Scientist: The target is the nucleotide-binding protein SAR11_0692.

Target sequence: MPSFDVISKVSYPEFDNALANCLREIGNRFDFKGLHISIERKDKIITTLAPDELKLKQVNELLQVHLIRRKVDPRVLSIKNSENAAGSSIRQVSELQEGISQENAKKIITEIKKLKLKIQIKIQGEELRAEGKKRDDLQEAMSAITAIDIGLPVEFVNFRD

Starting binder: ESRRAVARSLMQSYAERLLDVAERYQASDAMKRRLRRVRRRLRDERLSASELLRIHRQLMRLQNDLYDDLEEGHDERMRRAGLQ

Computed backbone of the complex, before any changes:
């Protein structure tokens, strides 16, 4: 039976490439010269240091641009908190988001049911599986799932006949 | 039909998300016009299921083109400012 899986996955190599490019631009820009700015990733945690809130905002926006350039959806990076650090500097903690939560899975299933396609969608951990007899129904389901806003990017993988 | 109305609504939301990105990150006027044209087409309640599928594929291509446009615009702003 035709089927595919729906996933939401972060490419850590592409994220790290975007991060490296962002830091390189910061190091070369005149308006950042002499400032103590760092962005480090450890697993899913991103720690950003900036001298003040204005520069922190500029750094965050620059990172988003570099993520876009590497085809990494900026929504995968969620800012969690910030706190003051030495010398009026700021330490921001962000977290990489991946996988389809139960809440998002239910949202997808609810919206897809409105289309009344002859398909079945199963929750499989942090992924979904869509199955159906007609490839046209599955194509329409993929179109709809792409359009549904769950706040994270989705990919379609493991196509079976 | 209810099914076509749901599909059209989903495509309208997709187009709006792409337009929001285009405006937030200063995409070219040409790119914004392409996205607005698709949004305008989606106002036609008589669009068939096949037409909506074709529009979805167009939006996927426009999303890729938007990312390229944003990269080109960023590089131009860096060049104008005398930065690398």
């Amino acid at each position: 039976m035709p089927s595919f899986d729906v996933i939401s996955k972060v490419s850590y190599p592409e994220f790290d490439n975007a991060l490296a490019n962002c830091l390189r631009e910061i190091g070369n820009r005149f308006d950042f010269k002499g400032l103590h700015i760092s962005i480090e990733r450890k697993d899913k945690i991103i720690t950003t240091l900036a001298p003040d809130e204005l520069k922190l905002k500029q750094v965050n926006e620059l990172l988003q641009v570099h993520l876009i350039r590497r085809k990494v959806d900026p929504r995968v990076l969620s800012i969690k908190n910030s706190e003051n650090a030495a010398g009026s500097s700021i330490r921001q903690v962000s977290e990489l988001q991946e996988g389809i939560s139960q809440e998002n899975a239910k949202k997808i299933i609810t919206e897809i049911k409105k289309l009344k396609l002859k398909i079945q969608i199963k929750i499989q951990g942090e992924e979904l599986r869509a199955e159906g007899k007609k490839r046209d129904d599955l194509q329409e389901a993929m179109s709809a799932i792409t359009a549904i806003d769950i706040g994270l990017p989705v990919e379609f993988v493991n196509f079976r006949d | 039909e209810s099914r076509r109305a749901v599909a059209r609504s989903l495509m309208q939301s997709y187009a709006e998300r792409l337009l929001d990105v285009a405006e937030r990150y200063q995409a070219s006027d040409a790119m914004k016009r392409r996205l607005r044209r698709v949004r305008r087409r989606l106002r036609d309640e008589r669009l068939s299921a096949s037409e909506l599928l074709r529009i979805h594929r167009q939006l996927m291509r426009l999303q890729n083109d938007l990312y390229d446009d944003l990269e080109e615009g960023h590089d131009e702003r860096m060049r104008r400012a005398g930065l690398q």

Colleague: All the structures and binding outcomes here are computer predictions, not measurements.

Scientist: The first variant changes L to I at position 10 and R to H at position 17, both in the binder's first helix. What happens?

Colleague: It is predicted to bind more weakly than the starting binder, which remains the current lead. Originally, L10 rests against target A144, while R17 hydrogen-bonds to the backbone of target T146 and A147. The variant cannot be placed reliably on the target, so its contacts are unknown, and neither substitution can be blamed alone.

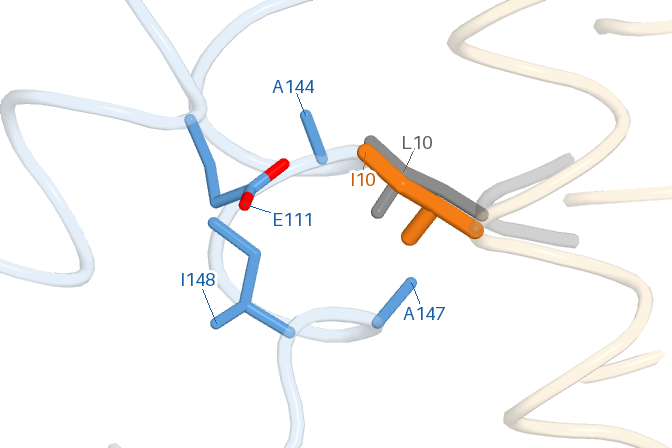
L to I at position 10, with the old side chain gray, the new one orange, and target E111, A144, A147 and I148 blue. Here and below, any dashes link polar atoms that lie close in one sampled model; a bond that most other predictions lack is treated as absent in the text.

Scientist: What about R to E at position 3, near the start of that helix?

Colleague: Predicted affinity is lower. Binder R3 lies against target L115 and forms salt bridges with D137 and E140. There is no dependable structure with glutamate, but a negative charge beside those acidic residues would plausibly turn attraction into repulsion.

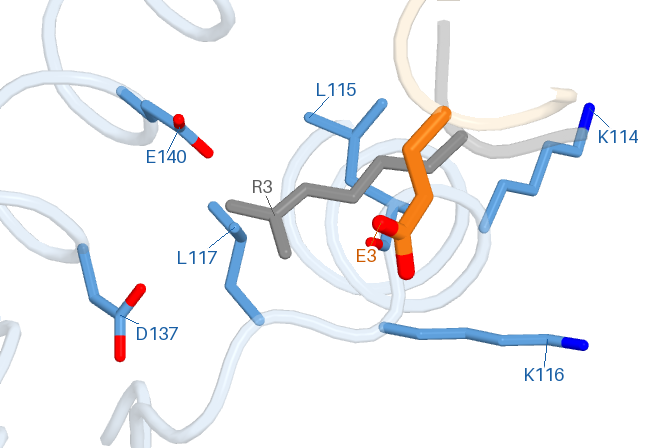
R to E at position 3, with target L115, D137 and E140.

Scientist: And E to A at position 71, in the third helix?

Colleague: That is predicted to bind much more tightly, and it becomes the current lead. Binder E71 both touches target R69 and forms a salt bridge with it; alanine keeps only the packing. Those contacts do not explain the gain. Perhaps a small side chain fits here so much more easily that it outweighs the lost charge pair.

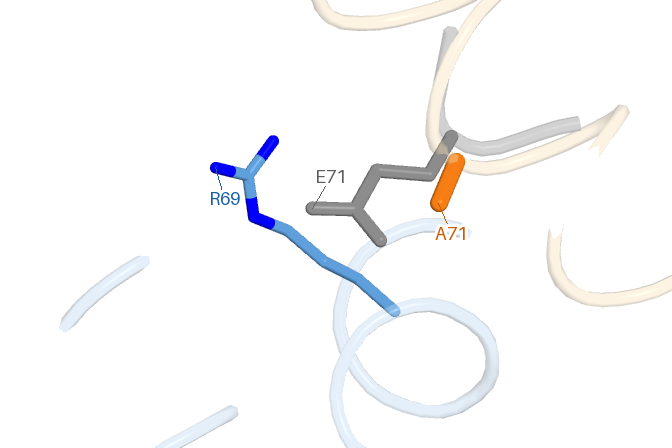
E to A at position 71, with target R69.

Scientist: On that lead, suppose we change Y to M at position 67 and A to Q at position 71.

Colleague: The pair is predicted to destabilize the complex severely. In the lead's third helix, Y67 lies against target I68 and K71, and A71 meets target R69. No trustworthy arrangement emerges for the variant. Losing the broad aromatic ring could matter, as could lengthening residue 71, but the effects cannot be separated.

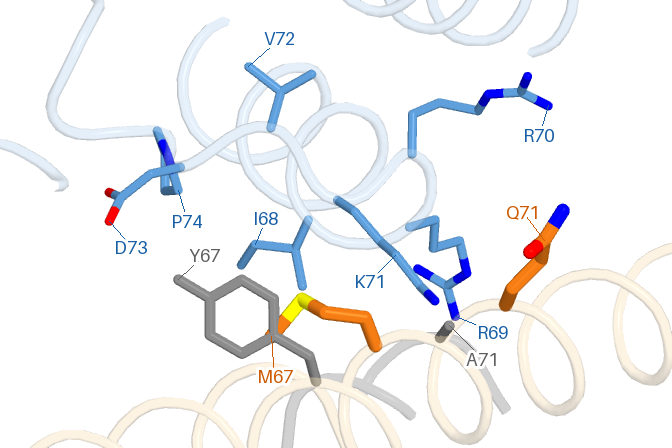
Y to M at position 67 and A to Q at position 71, with target I68, R69 and K71.

Scientist: How does R to K at position 17 fare together with H to N at position 56?

Colleague: Predicted affinity falls sharply. Binder R17 bonds to the target backbone at T146 and A147, and H56, in the third helix, hydrogen-bonds to target S143. Lysine and asparagine can also donate hydrogen bonds, but their reach and geometry differ. Either mismatch might be responsible, though the variant's placement is too uncertain to tell.

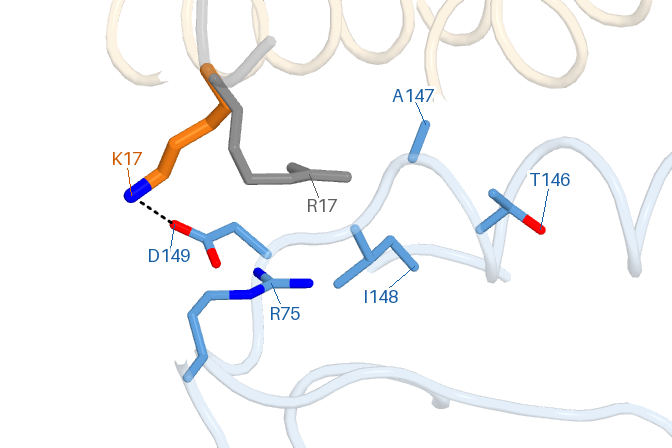
R to K at position 17, with target R75, T146, A147 and D149.

Scientist: What does R to D at position 3 do?

Colleague: It is predicted to bind far more weakly. In the current lead, R3 hydrogen-bonds to the backbone of target L115 and pairs with E140. Aspartate's contacts cannot be determined, but it is short and negative, so it is unlikely to do either job. Both acidic replacements lose ground, suggesting that this patch disfavors negative charge.

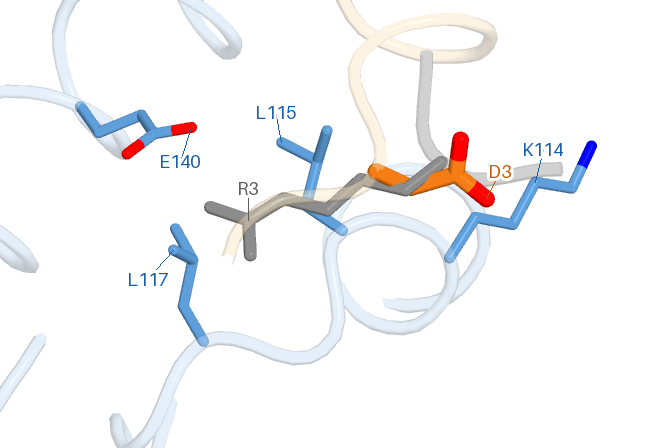
R to D at position 3, with target L115 and E140.

Scientist: And L to G at position 10, alone?

Colleague: A large destabilization is predicted, with no reliable bound structure. Glycine has no side chain to replace the contact between binder L10 and target A144. It also tends to loosen helices, so both packing and helix stability may suffer.

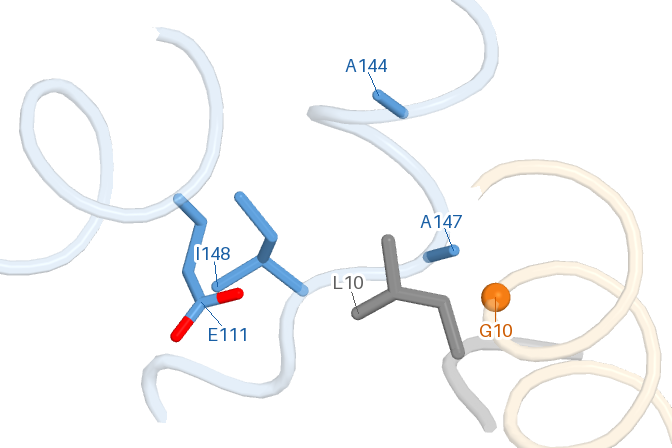
L to G at position 10, with target A144, A147 and I148.

Scientist: Next door, what about M to L at position 11?

Colleague: Predicted binding is weaker. Binder M11 only grazes target A147, and leucine makes no lasting contact with the target. The branched side chain may lack methionine's reach, although such a faint contact is a thin explanation.

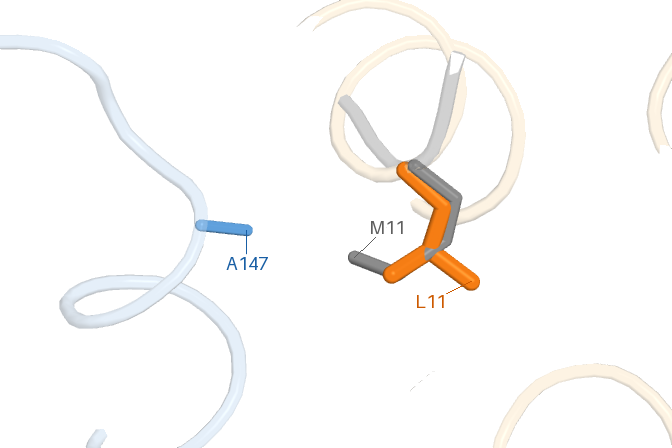
M to L at position 11, with target A147.

Scientist: Another variant combines V to K at position 6 with M to Y at position 78.

Colleague: Its predicted affinity is much lower. Binder V6, in the first helix, nestles against target K114 and L115, while M78, in the third, meets target E25. A lysine could be repelled by K114, and a rigid tyrosine might fit poorly where methionine can bend. Without a credible structure or separate variants, both ideas remain conjecture.

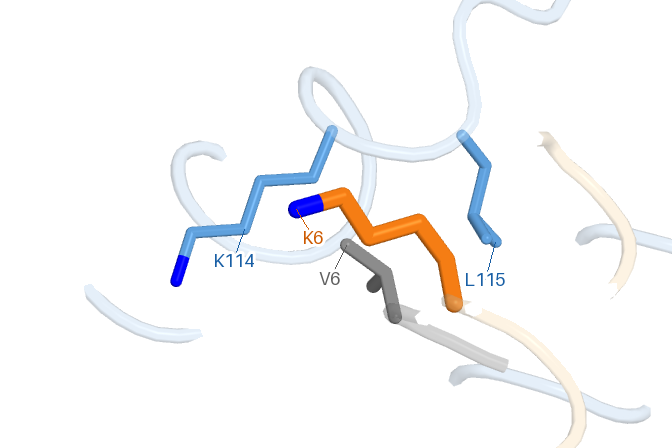
V to K at position 6, with target K114 and L115.

Scientist: What happens with A to M at position 7 and S to R at position 9?

Colleague: Together they are predicted to stabilize the complex greatly, and both join A71 in the current lead. In the first helix, A7 hardly reaches target L115, whereas M7 lies against L115, E140 and A144. Binder S9 has no consistent partner, but R9 forms a salt bridge with target E111, despite the nearby positive charge of K114. Fuller packing and the new charge pair could both contribute; neither is tested alone.

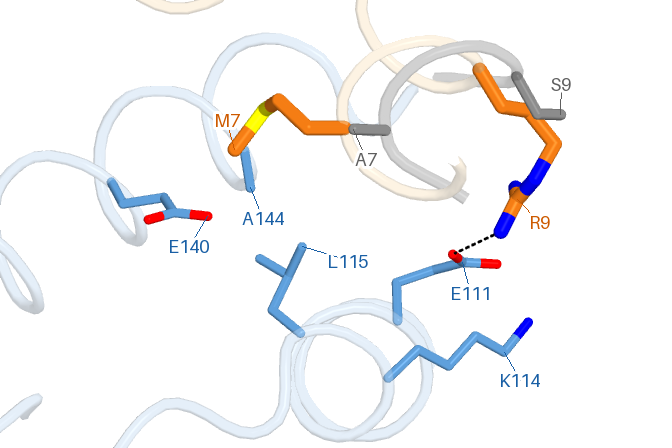
A to M at position 7 and S to R at position 9, with target E111, K114, L115, E140 and A144.

Scientist: How about L to R at position 83, in the binder's tail loop?

Colleague: That is predicted to bind more weakly than the new lead. L83 leans on target R29, while the arginine merely brushes target N28. A positive side chain may be unwelcome beside R29. Elsewhere, binder N64 loses its hydrogen bond to target K71, so the effect may extend beyond the loop.

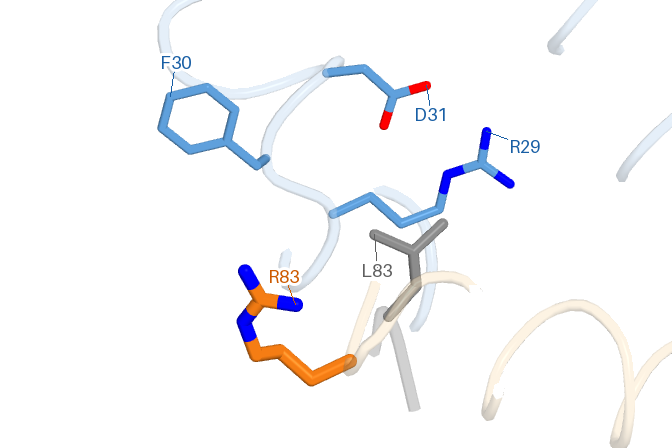
L to R at position 83, with target R29, F30 and D31.

Scientist: Back in the third helix, what does A to Y at position 71 give?

Colleague: Much lower predicted affinity. Tyrosine keeps alanine's contact with target R69 and even adds a hydrogen bond to it. However, binder N64 loses its bond to target K71, and binder L83 leaves target R29. The bulky ring probably shifts the binder, gaining a local interaction at the expense of the wider fit.

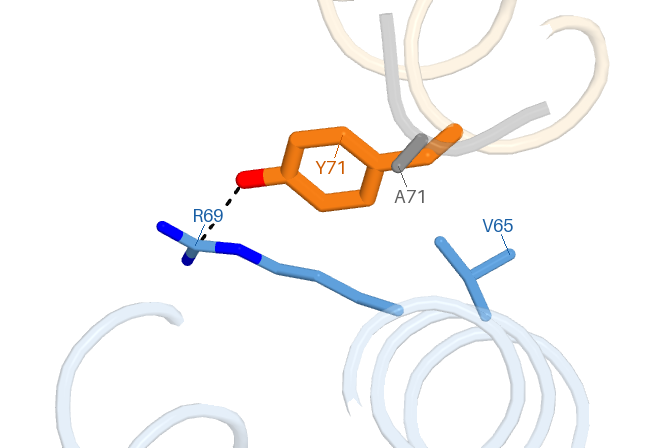
A to Y at position 71, with target V65 and R69.

Scientist: And H to R at position 74, a turn farther along?

Colleague: The complex is predicted to be far less stable. Binder H74 hydrogen-bonds to target E25 and sits against V65. Arginine keeps the V65 contact and makes a salt bridge with E25, but brings its charge close to target R29. Binder Y25 gains contact with V65, while binder N64 loses its bond to target K71. Repulsion and rearrangement may outweigh the added interactions.

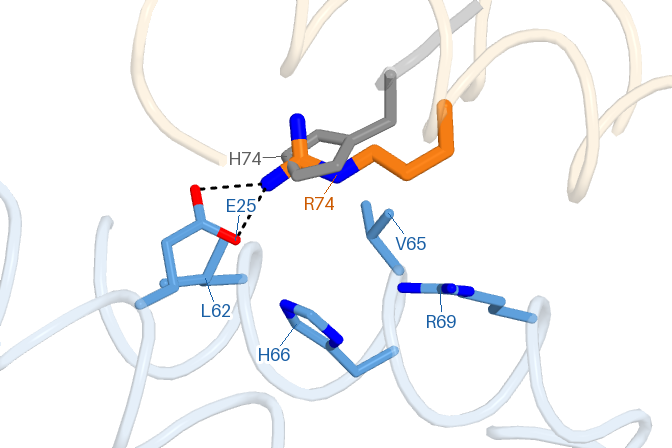
H to R at position 74, with target E25, V65 and R69.

Scientist: What about A to K at position 71?

Colleague: It is predicted to bind more weakly. Like alanine, the lysine touches target R69, but it puts positive charge beside that arginine. The binder's N64 hydrogen bond disappears again. Repulsion may contribute, but glutamate and tyrosine also fare worse than alanine, so size seems the better common explanation.

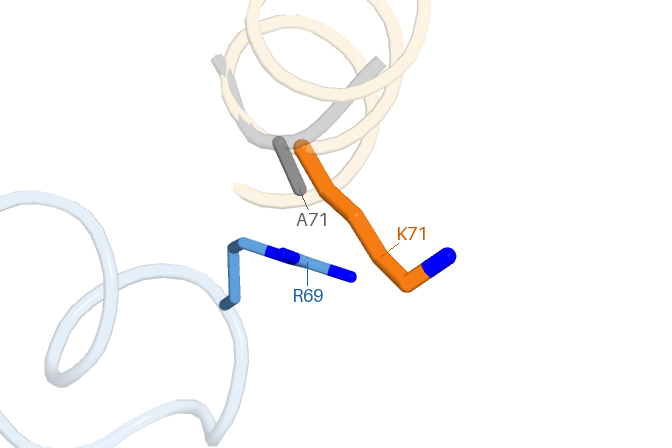
A to K at position 71, with target R69.

Scientist: In the first helix, what follows from R to L at position 17?

Colleague: A steep drop in predicted affinity. Although binder R17 is near the positive target R75, it bonds to the backbone of T146 and A147 and rests against D149. Leucine's side chain cannot make those bonds and only skims R75 and D149. The binder's N64 bond is lost too. Arginine's interactions appear to be worth more than relief from the like charge.

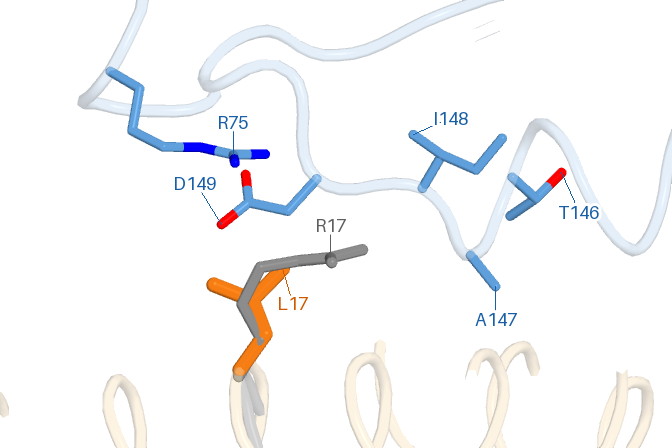
R to L at position 17, with target R75, T146, A147 and D149.

Scientist: And A to I at position 49, early in the third helix?

Colleague: Predicted affinity is higher, so I49 is carried into the current lead. Alanine has no persistent target contact, and isoleucine just reaches target E140. The extra nonpolar bulk may improve the fit at the edge of the interface, but so light a touch does not fully explain the gain.

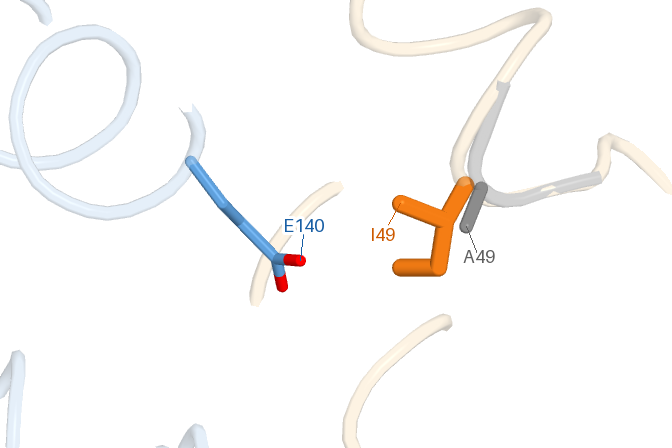
A to I at position 49, with target E140.

Scientist: Suppose we then change A to R at position 71 and L to V at position 83.

Colleague: That combination is predicted to destabilize the complex. Binder residue 71 still meets target R69, while residue 83 moves from target D31, its partner in this lead, to R29. Binder R24 gains a hydrogen bond to target Q64 and binder M78 gains contact with target E25, but the bond from binder N64 to target K71 is lost. The result fits a preference for a small residue at binder position 71, though valine could also be responsible.

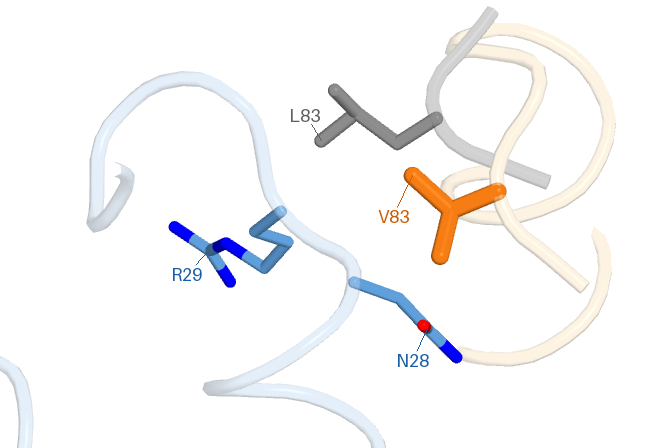
L to V at position 83, with the old binder overlaid on the new pose beside target N28 and R29.

Scientist: What does L to H at position 53 do?

Colleague: Weaker binding is predicted, so leucine stays. Both side chains lie against target E140 from the third helix, and binder R3 even gains packing with E140 in the variant. The contacts do not account for the loss. A flat, polar ring may simply suit this spot less well than leucine.

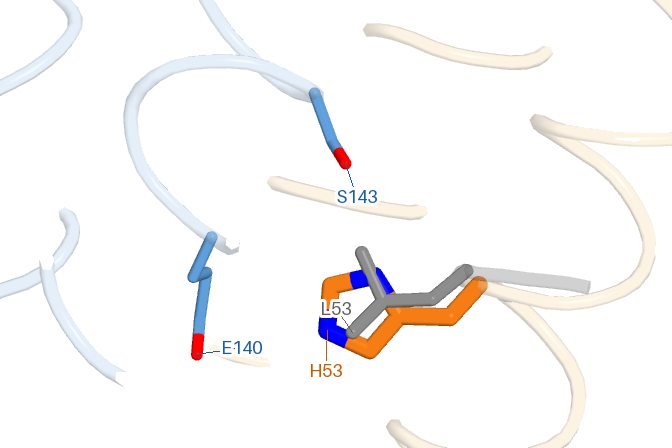
L to H at position 53, with target E140 and S143.

Scientist: Which design comes out best overall?

Colleague: The one carrying A to M at position 7, S to R at position 9, A to I at position 49 and E to A at position 71. It is predicted to bind much more tightly than the starting binder, and its interface is modelled with confidence.

Its sequence: ESRRAVMRRLMQSYAERLLDVAERYQASDAMKRRLRRVRRRLRDERLSISELLRIHRQLMRLQNDLYDDLAEGHDERMRRAGLQ

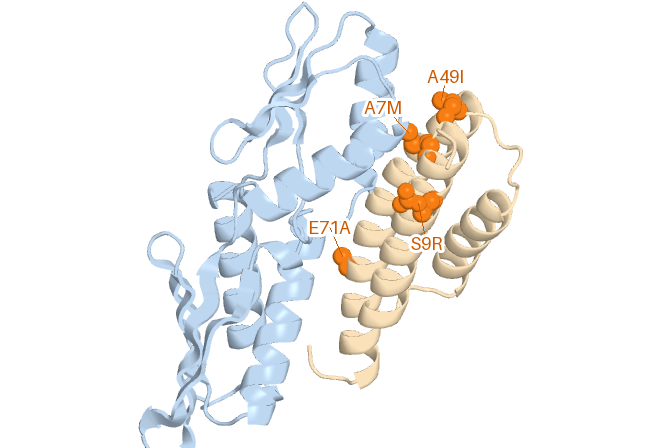
The final complex, with the target pale blue, the binder pale orange and the side chains that differ from the start as orange spheres.

Scientist: So what does this target want from a binder?

Colleague: Along the first helix, the predictions favor nonpolar packing flanked by arginines. Binder V6, M7, L10 and Y14 cover the target surface around L115, A144 and A147, with methionine preferred to leucine at position 11. R3 pairs with target E140, R9 pairs with target E111, and R17 bonds to the target backbone. The support for M7 and R9 applies to them as a pair.

Along the third helix, they favor aliphatic side chains at positions 49 and 53 and a small alanine at 71. The best design also keeps polar partners: H56 for target S143, N64 and D68 for target K71, H74 for target E25, and D75 for target R69. Binder Y25, Y67 and L70 gather around target I68, and L83 supplies a contact from the tail. Several of these roles rest on the modelled structure alone.

The predictions argue against acidic residues at binder position 3, glycine at 10, replacing R17, histidine at 53, larger side chains at 71, and arginine at 74 or 83. They do not favor an extra salt bridge or hydrogen bond at the cost of the surrounding fit.